Client: The target is translation initiation factor IF-3 from Eubacteriales, possibly just one domain of it: MIIKEQQINEQIRDKEIRLIGEEGEQLGIMSAKDAQNLASSKNLDLVKISPNSNPPVCKIMDYGKYKYEIAKKEKESKKNKKSYL

The starting antibody Fv, numbered sequentially along each chain, is: VH: EVQLVESGGALVQPGRSLRLSCAASGFTFSIITMHWVRQAPGKGLEWVSGISPLSSIIGYADSVKGRFTISRDNAKNSLYLQVNSLRAEDTALYYCVKPAVGRKSSSGSSPDGGYWGQGTLVTVSS VL: DIVMTQFPLSLPVTPGEPASISCRSSQSLPIIEGITLLDWYLQKPGQSPQLLIYLASKRASGVPDRFSGSGSGTDFTLKISRVEAEDVGVYYCMQNDFALTFGQGTRLEIK

Predicted structure:
Amino acid sequence: MIIKEQQINEQIRDKEIRLIGEEGEQLGIMSAKDAQNLASSKNLDLVKISPNSNPPVCKIMDYGKYKYEIAKKEKESKKNKKSYL
Amino acid sequence: EVQLVESGGALVQPGRSLRLSCAASGFTFSIITMHWVRQAPGKGLEWVSGISPLSSIIGYADSVKGRFTISRDNAKNSLYLQVNSLRAEDTALYYCVKPAVGRKSSSGSSPDGGYWGQGTLVTVSS
Amino acid sequence: DIVMTQFPLSLPVTPGEPASISCRSSQSLPIIEGITLLDWYLQKPGQSPQLLIYLASKRASGVPDRFSGSGSGTDFTLKISRVEAEDVGVYYCMQNDFALTFGQGTRLEIK
């Protein structure tokens, strides 16, 4: 399984999106610009999590931390498989 | 306090047009999706149309497509519905609706509940 | 298109007794980050609808705690733990995706 790279921050070109807050709050449909300002004010990223929805769904999160945790779990899964010989 | 005040309903003949208006206050209108919902006498609630904050997402019920046009003016905190080619089955009380949204505690806006105006009556009679 | 169906359509209740209203969607409602966009409204006689429950289970401001909502997917329930005379009216479930879709309404009345 390879997760394709998600659009974040300025890569999000949609005019309007549905926003989910960092705690899972449904914040409604708003401009991507307003959503980006909110994410930036918290030193977080705006991440498009459901690109095929209409409108697309974005979430406020620390994207770098998210990617690090996924990569760490994949390393640990690979290591555990090797120990069964 | 959230207030939604509809106007423009009237008694009209079939085939005529009206323009419905909704004046909004007590919340940040420019960032909220708004809707029109109608209720025929003695009947249930029927969604008519919705419009996103920047008007880039607009929807209509099949029963009104091609005849009704929703619009908004964020500078005037106003929602509009142009209702053309009116038919007897369009007779209803028309409500302006702010849907419920979740909100952050720090946003400072009024409560995030759904609010409806008092409605404006459209009667289409020959 | 999603159809929202309510049960029962008529609900006579003795004051002080519990009441339960069901709402079923024809398709599973979207769950966005654990959130279901399903609201409950009460329309008291001669009044505009008033929000009771949003996000399937959250009480709106000023709504007594005798009202509760639950459910996910296709099946949703509004419960009133002890019906009071002021609870009379028509209850609507509403799917709050971009297009709003209403159930037919449940008329609660005192018998």
């Amino acid at each position: 399984m390879i997760i394709k790279e998600q659009q974040i921050n300025e890569q999000i070109r949609d005019k309007e999106i549905r926003l989910i807050g960092e705690e899972g709050e449904q914040l409604g449909i708003m401009s991507a610009k307003d959503a980006q300002n909110l994410a930036s004010s918290k030193n977080l990223d705006l991440v498009k999590i459901s690109p095929n929805s209409n409108p697309p769904v974005c979430k406020i999160m620390d994207y770098g931390k998210y990617k690090y945790e996924i990569a760490k779990k994949e390393k640990e899964s690979k290591k555990n498989k090797k120990s069964y010989l | 306090e959230v207030q939604l005040v509809e106007s423009g309903g009237a008694l009209v003949q079939p085939g005529r047009s009206l323009r419905l208006s909704c004046a909004a206050s007590g919340f940040t209108f420019s960032i909220i999706t708004m809707h029109w919902v109608r209720q025929a006498p003695g009947k249930g609630l029927e969604w008519v149309s919705g419009i996103s904050p920047l008007s880039s997402i607009i929807g209509y019920a099949d029963s009104v497509k091609g005849r009704f046009t929703i619009s908004r003016d964020n500078a005037k905190n106003s929602l509009y519905l142009q209702v053309n080619s009116l038919r007897a089955e369009d007779t209803a009380l028309y409500y302006c609706v702010k849907p419920a949204v979740g909100r952050k505690s720090s946003s400072g806006s009024s409560p995030d509940g759904g609010y409806w105006g008092q409605g404006t009556l459209v009667t289409v009679s020959s | 298109d999603i159809v929202m169906t309510q049960f029962p359509l008529s609900l006579p209740v003795t004051p002080g007794e519990p009441a339960s209203i069901s709402c079923r969607s024809s398709q599973s409602l979207p769950i966005i980050e654990g959130i279901t966009l399903l609201d409950w409204y009460l329309q008291k006689p001669g009044q505009s609808p008033q929000l009771l429950i949003y996000l399937a289970s959250k009480r709106a401001s000023g709504v007594p705690d005798r009202f509760s909502g639950s459910g996910s997917g296709t099946d949703f329930t509004l419960k009133i733990s002890r019906v009071e005379a002021e609870d009379v009216g028509v209850y609507y479930c509403m799917q709050n995706d971009f297009a709003l879709t209403f159930g037919q309404g449940t008329r609660l009345e005192i018998k």

Consultant: All the structures and outcomes here are computed predictions, untested by experiment.

Client: The first trial is VL I35Y/L37F. Ile35 rests against target Ile20 and Gln26, and Leu37 against target Arg18 and Gln26. Is predicted binding preserved, improved, or reduced?

Consultant: Reduced. The variant has no reliable placement on the target, so its contacts are unknown. The aromatic rings may be too bulky for the space around target Gln26.

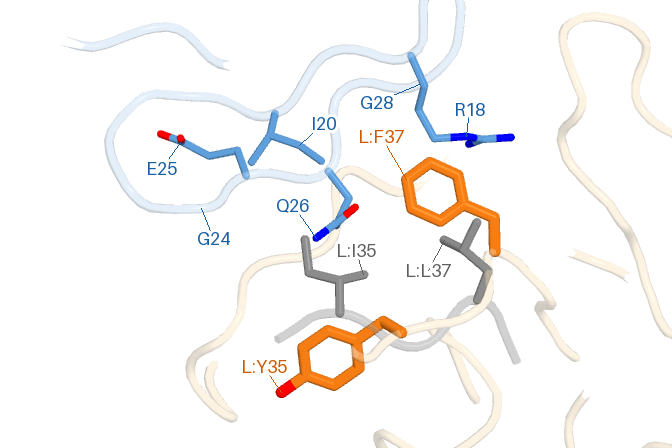
VL I35Y/L37F near target Arg18, Ile20 and Gln26, with old side chains gray, new ones orange and target residues blue. Only one of the repeated predictions is pictured each time, with dashes for its possible hydrogen bonds; some don't hold up in repeat predictions, and the text doesn't count them.

Client: In the starting design, VH Pro53 touches target Ile29. VH Leu54 touches target Lys15, Glu16 and Ser31, and its backbone hydrogen-bonds to that glutamate. Is VH P53D/L54V likely to gain or lose affinity?

Consultant: Likely to lose a great deal, and no trustworthy complex emerges. Aspartate may put a charge against a hydrophobic side chain, while valine shortens the loop's reach.

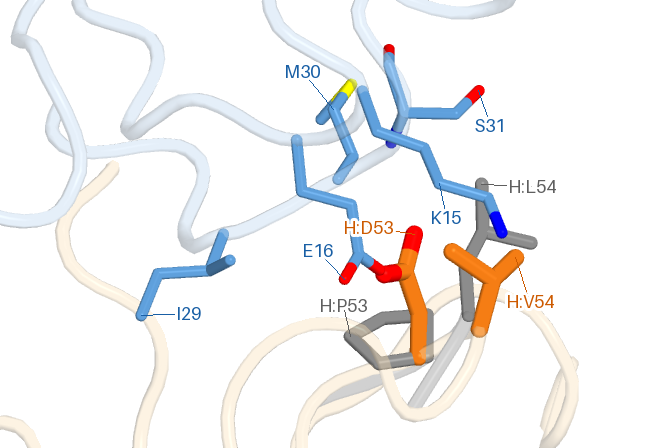
VH P53D/L54V overlaid on the earlier pose, near target Lys15, Glu16 and Ile29.

Client: VH Ser52 hydrogen-bonds to target Glu16, and VH Gly102 pairs backbone to backbone with target Gln26. Would the antibody be expected to bind better or worse after VH S52Y/G102Q?

Consultant: Much worse, apparently, with its position left uncertain. Tyrosine probably cannot put its hydroxyl where serine does, though the glutamine could also contribute.

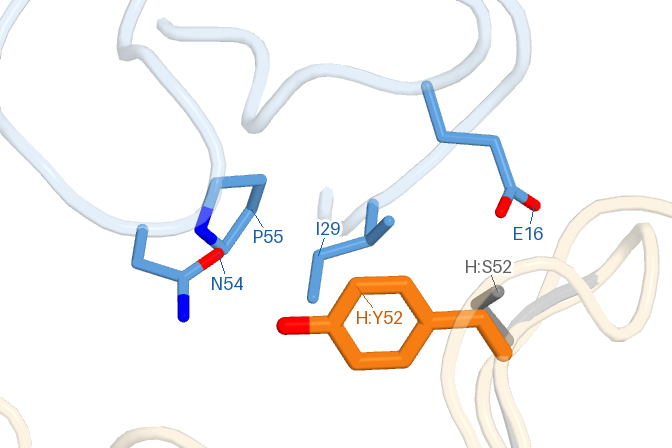
VH S52Y with target Glu16, Ile29, Asn54 and Pro55.

Client: VH Ser56 touches target Lys15 and hydrogen-bonds to target Glu16 through backbone and side chain. VH Val101 only grazes target Gln26 and Gly28. Is modelled binding preserved, improved, or reduced following VH S56R/V101I?

Consultant: Reduced, with no dependable contacts to inspect. Arginine might seem a good partner for glutamate, but it removes a short hydroxyl donor and brings positive charge near target Lys15.

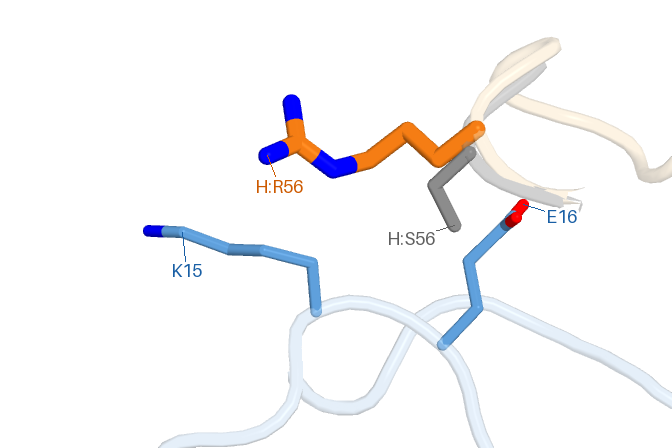
VH S56R beside target Lys15 and Glu16.

Client: VH Pro99 has no consistent target contact, and VH Lys104 lies near target Lys42. Assess whether VH P99E/K104N is likely to gain or lose affinity.

Consultant: Likely to gain a lot, making this the best design so far, and both edits carry forward. VH Glu99 forms a salt bridge with target Arg18, while VH Asn104 just brushes target Glu25. Adding an attraction and removing a repulsion could both help, and their shares cannot be separated.

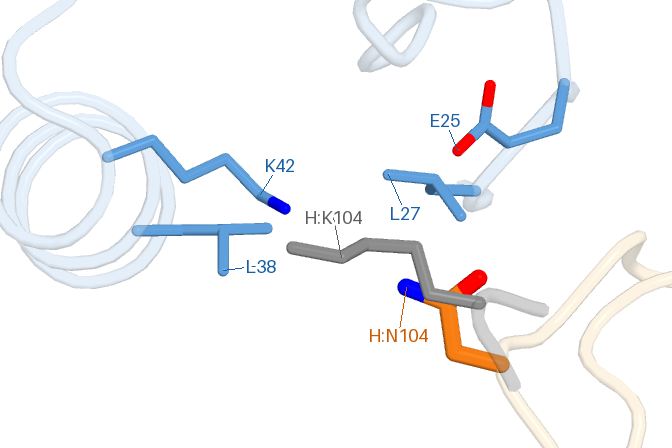
VH K104N with target Glu25, Leu27 and Lys42.

Client: On that design comes VH P53V with VL I35M. The proline meets target Ile29, the isoleucine target Ile20 and Gln26. Is predicted binding better or worse?

Consultant: Worse. VH Val53 makes a backbone hydrogen bond to target Glu16 but leaves target Ile29. VL Met35 touches target Ile20 and Gly24, and VL Glu33 loses contact with target Ile49. The lost packing may outweigh the new bond.

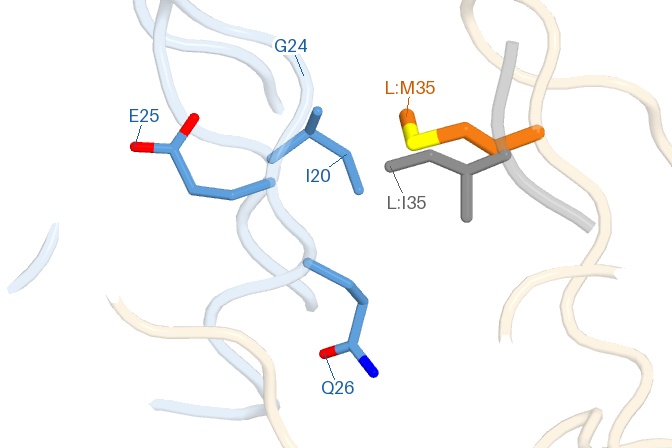
VL I35M with target Ile20, Gly24 and Gln26.

Client: VH G102R with VL I35Y replaces the glycine bonded to target Gln26 and that same isoleucine against target Ile20. Is computed binding preserved, improved, or reduced?

Consultant: Reduced. VH Arg102 keeps the backbone bond and adds packing against target Glu25, but VL Tyr35 merely skims target Gly24. Losing the hydrophobic contact with target Ile20 seems the likelier cause.

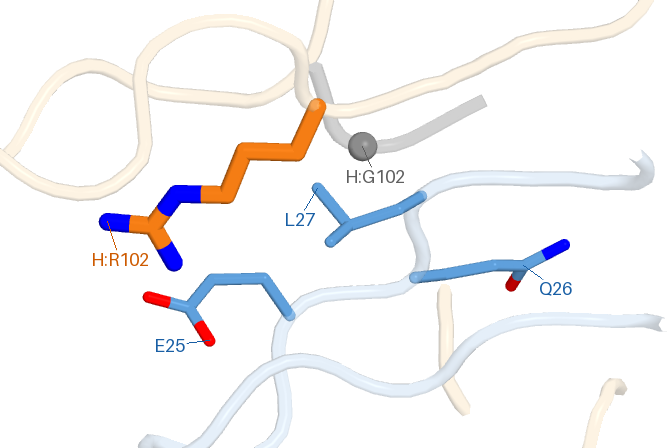
VH G102R beside target Glu25, Gln26 and Leu27.

Client: VH Ser52 bonds to target Glu16, while VL Leu55 lightly touches target Gln26. Is VH S52Y with VL L55A likely to gain or lose affinity?

Consultant: Likely to lose heavily, and the binding arrangement is unresolved. VH S52Y has now fared badly with different partners, which suggests there is little room for a ring beside target Glu16.

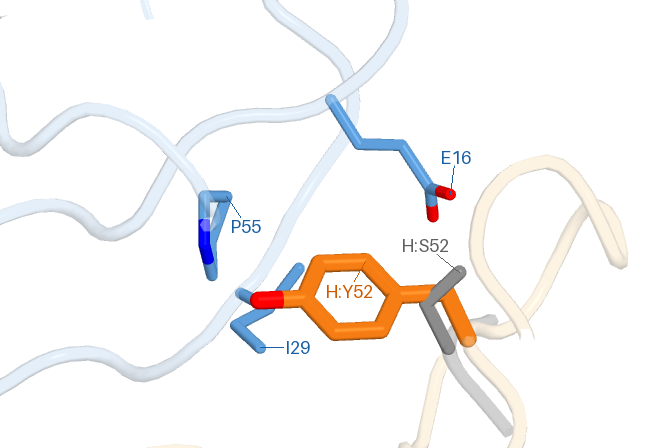
VH S52Y superimposed on the earlier pose, with target Glu16, Ile29 and Pro55.

Client: VH Gly102 pairs with the backbone of target Gln26, and VL Phe98 lies against target Ile29. Should we expect better or worse binding after VH G102W with VL F98P?

Consultant: Far worse. Without a credible complex the reason is tentative: proline removes an aromatic contact and constrains the loop, and tryptophan may crowd the backbone pairing.

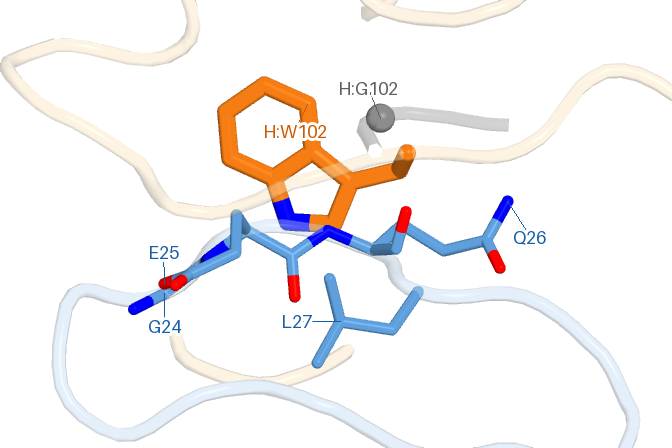
VH G102W placed on the earlier pose, alongside target Gly24 through Leu27.

Client: VH Ile57 sits against target Pro55, and VL Ile35 against target Ile20 and Gln26. Is predicted binding preserved, improved, or reduced following VH I57T with VL I35Y?

Consultant: Greatly reduced. VH Thr57 contacts target Asn54 and Pro55, while VL Tyr35 hardly reaches target Ile20 and Gly24. Both sites may bury less hydrophobic surface, though the contacts do not fully explain so large a drop.

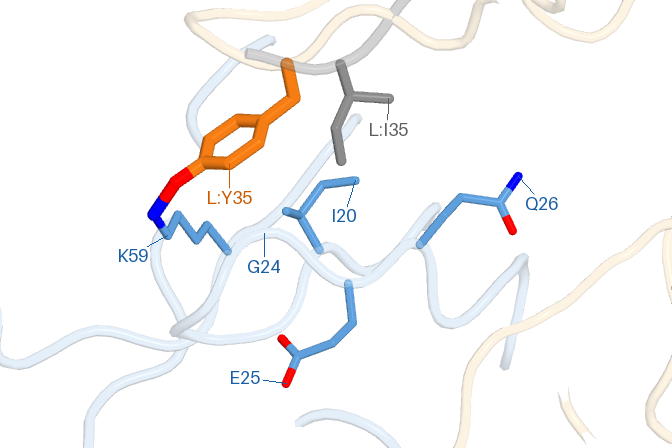
VL I35Y with target Ile20, Gly24, Gln26 and Lys59.

Client: VH Pro53 and VL Phe98 both touch target Ile29. Assess whether VH P53Y with VL F98T is likely to gain or lose affinity.

Consultant: Likely to lose a lot. VH Tyr53 meets target Met30 and hydrogen-bonds to the target's Asp34 and Ser31 backbone, and VL Asp97 gains a bond to target Ser53. But VL Thr98 has no stable contact, and VL Leu37 leaves target Gln26. The new polar bonds apparently cannot repay uncovering target Ile29.

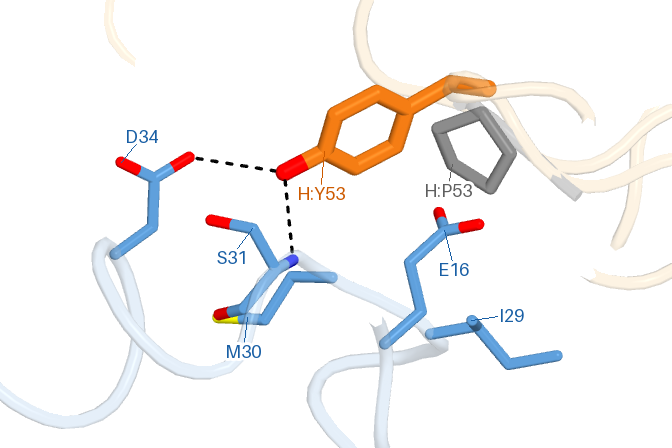
VH P53Y with target Ile29, Met30, Ser31 and Asp34.

Client: VH Gly102 has its backbone bond to target Gln26, and VL Ile32 now touches target Ile49 and Val57. Would modelled binding be better or worse after VH G102R with VL I32F?

Consultant: Better, so both edits join the best design so far. VH Arg102 retains the bond and lies against target Glu25. VL Phe32 spreads across target Ile49, Lys59, Met61 and Tyr66, although VL Glu33 stops packing against target Ile49 and Lys59. The ring plausibly suits this broad, largely hydrophobic patch, and arginine its acidic neighbour, but neither edit appears alone.

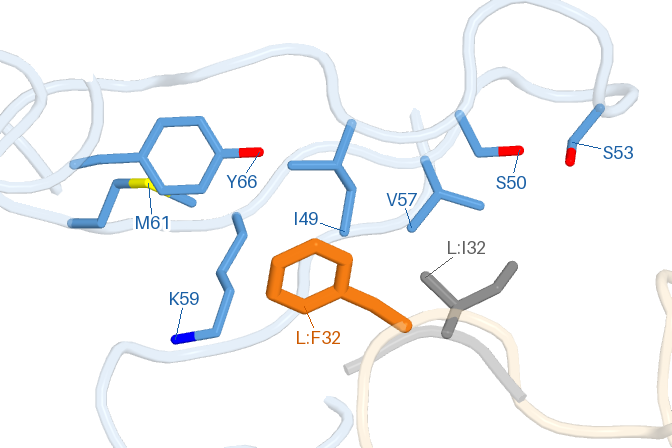
VL I32F with target Ile49, Val57, Lys59, Met61 and Tyr66.

Client: In this design, VH Arg103 rests on target Leu27 and hydrogen-bonds to its backbone, while VL Ile35 touches target Ile20 and Lys59. Is predicted binding preserved, improved, or reduced following VH R103Y with VL I35Y?

Consultant: Sharply reduced, and the antibody cannot be placed with confidence. Tyrosine may fail to reproduce arginine's bond, on top of the poor fit suspected at VL position 35.

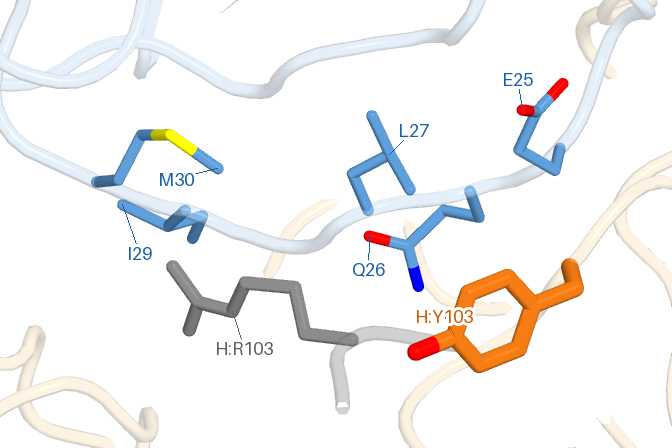
VH R103Y overlaid on the earlier pose, near target Gln26, Leu27 and Met30.

Client: VH Ser52 bonds to target Glu16, and VL Leu37 touches target Arg18 and Gln26. Is VH S52T with VL L37F likely to gain or lose affinity?

Consultant: Likely to lose heavily. VH Thr52 keeps the bond and reaches target Ile29, and VL Phe37 adds target Ile20 and Val57. However, VH Arg103 no longer packs against target Leu27, nor VL Phe98 against target Ile29. Extra bulk may prop other parts of the interface apart.

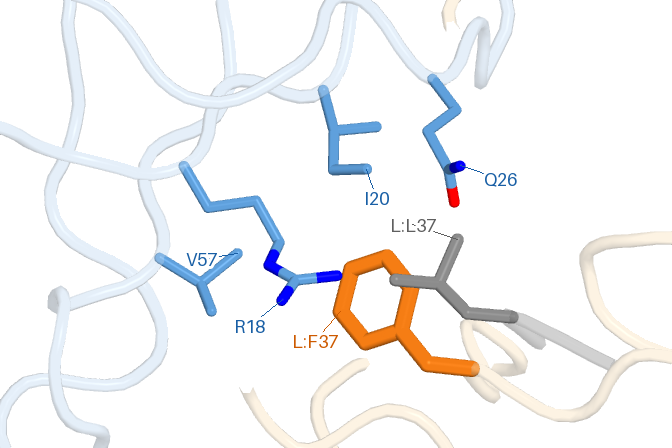
VL L37F with target Arg18, Ile20, Gln26 and Val57.

Client: VH Ser56 engages target Lys15 and Glu16, and VL Ile35 target Ile20 and Lys59. Would you expect better or worse binding after VH S56T with VL I35Y?

Consultant: Much worse. VH Thr56 keeps serine's bonds, but VL Tyr35 trades isoleucine's partners for target Gly24. VL Phe32 and Glu33 gain contact with target Val57 and Lys59 respectively, while VH Leu54, Ala100 and Val101 lose their respective holds on target Lys15, Gln26 and Gly28. I suspect the tyrosine, which again misses target Ile20.

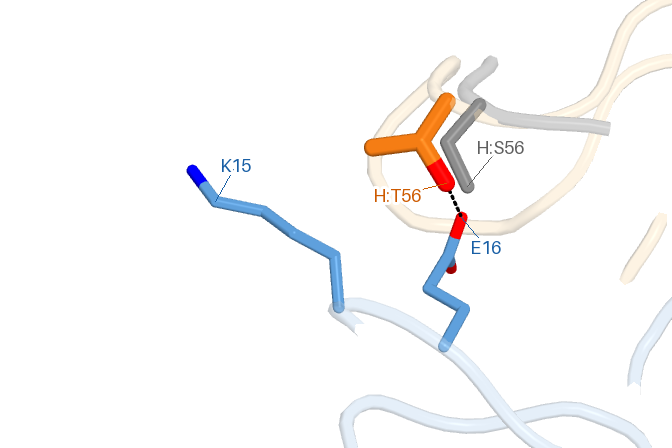
VH S56T beside target Lys15 and Glu16.

Client: VH S56T/A100E changes that same serine and an alanine whose backbone bonds to target Gln26. Is computed binding preserved, improved, or reduced?

Consultant: Preserved, and the best design so far is unchanged. VH Thr56 and Glu100 keep the hydrogen bonds, though VH Leu54 again loses target Lys15 and VH Val101 target Gly28. Threonine seems tolerated because it retains a hydroxyl, which points further to VL I35Y in the previous trial.

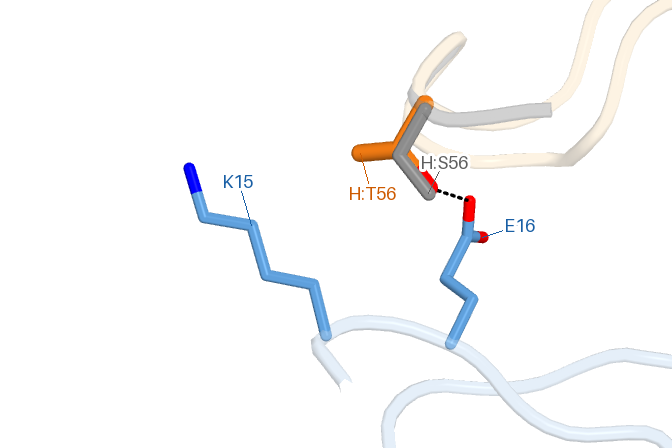
VH S56T, from VH S56T/A100E, with target Lys15 and Glu16.

Client: VL Phe32 covers target Ile49, Lys59, Met61 and Tyr66, and VL Leu37 meets target Arg18 and Gln26. Assess whether VL F32S/L37W is likely to gain or lose affinity.

Consultant: Likely to lose a great deal. VL Ser32 only brushes target Ser53. VL Trp37 keeps leucine's partners, but the antibody shifts: VH Ala100 loses its bond to target Gln26, VL Asn96 its bond to target Arg18, and VH Arg103 its packing against target Leu27. Stripping the hydrophobic patch and wedging in a large ring could each contribute.

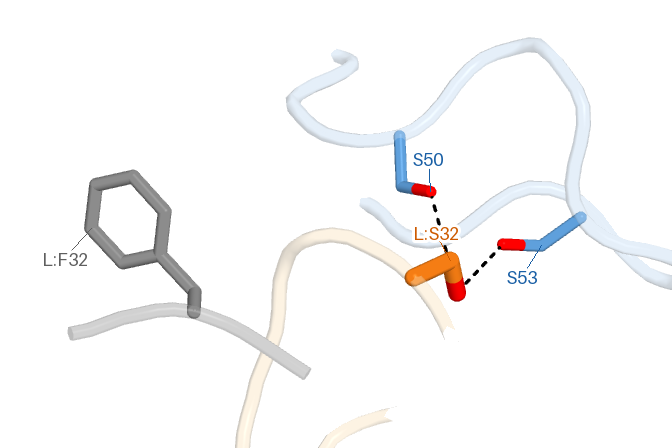
VL F32S near target Ser50 and Ser53, with the earlier binder laid onto the new pose.

Client: VH Leu54 touches target Lys15 and Glu16, and VH Ile57 target Asn54 and Pro55. Is predicted binding better or worse after VH L54Y/I57Y?

Consultant: Worse. Both tyrosines keep the old contacts, VH Tyr57 adds target Glu16, and VH Ser56 moves its packing from target Lys15 to Glu16. These contacts do not explain the decline.

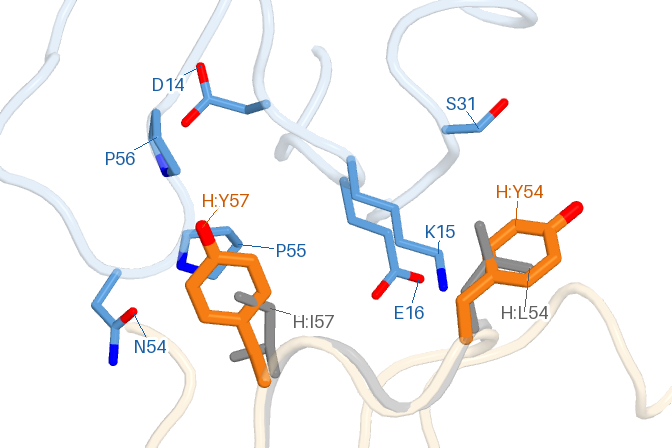
VH L54Y/I57Y with target Lys15, Glu16, Asn54 and Pro55.

Client: Which design is best overall?

Consultant: The one carrying VH P99E/G102R/K104N and VL I32F. It is predicted to bind far better than the start, with moderate confidence in the modelled interface. Its sequence is: VH: EVQLVESGGALVQPGRSLRLSCAASGFTFSIITMHWVRQAPGKGLEWVSGISPLSSIIGYADSVKGRFTISRDNAKNSLYLQVNSLRAEDTALYYCVKEAVRRNSSSGSSPDGGYWGQGTLVTVSS VL: DIVMTQFPLSLPVTPGEPASISCRSSQSLPIFEGITLLDWYLQKPGQSPQLLIYLASKRASGVPDRFSGSGSGTDFTLKISRVEAEDVGVYYCMQNDFALTFGQGTRLEIK

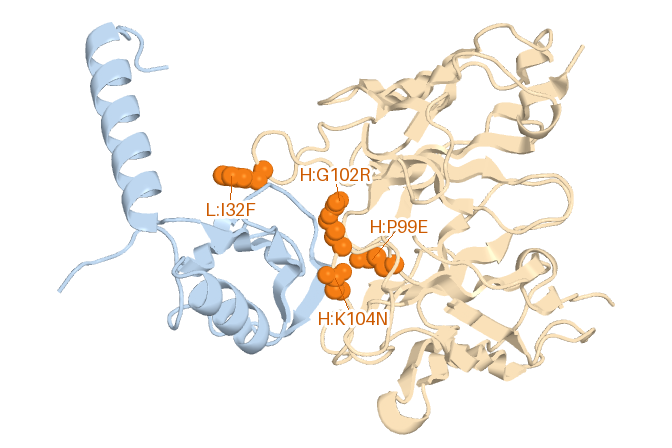
The whole final complex, target pale blue and binder pale orange, with VH P99E/G102R/K104N and VL I32F as orange spheres.

Client: What does this target want from a binder?

Consultant: The edits come in pairs, so preferences at single positions are inferences. In the third VH binding loop, the predictions favor an acid at 99 facing target Arg18, a neutral residue at 104 near target Lys42, and arginines at 102 and 103, with hydrogen bonds along target Gln26 and Leu27. Around target Glu16, they favor small hydroxyl side chains: serine at VH 52, and serine or threonine at VH 56.

They also favor closely fitted hydrophobic groups: phenylalanine at VL 32 over target Ile49, Met61 and Tyr66, isoleucine at VL 35 on target Ile20, leucine at VL 37 against target Arg18 and Gln26, and VH Pro53 and VL Phe98 on target Ile29. They argue against uncovering that residue, even in exchange for hydrogen bonds, and against aromatic rings at VL 35 and 37 or in the VH loop from 52 to 57, even where a ring adds contacts.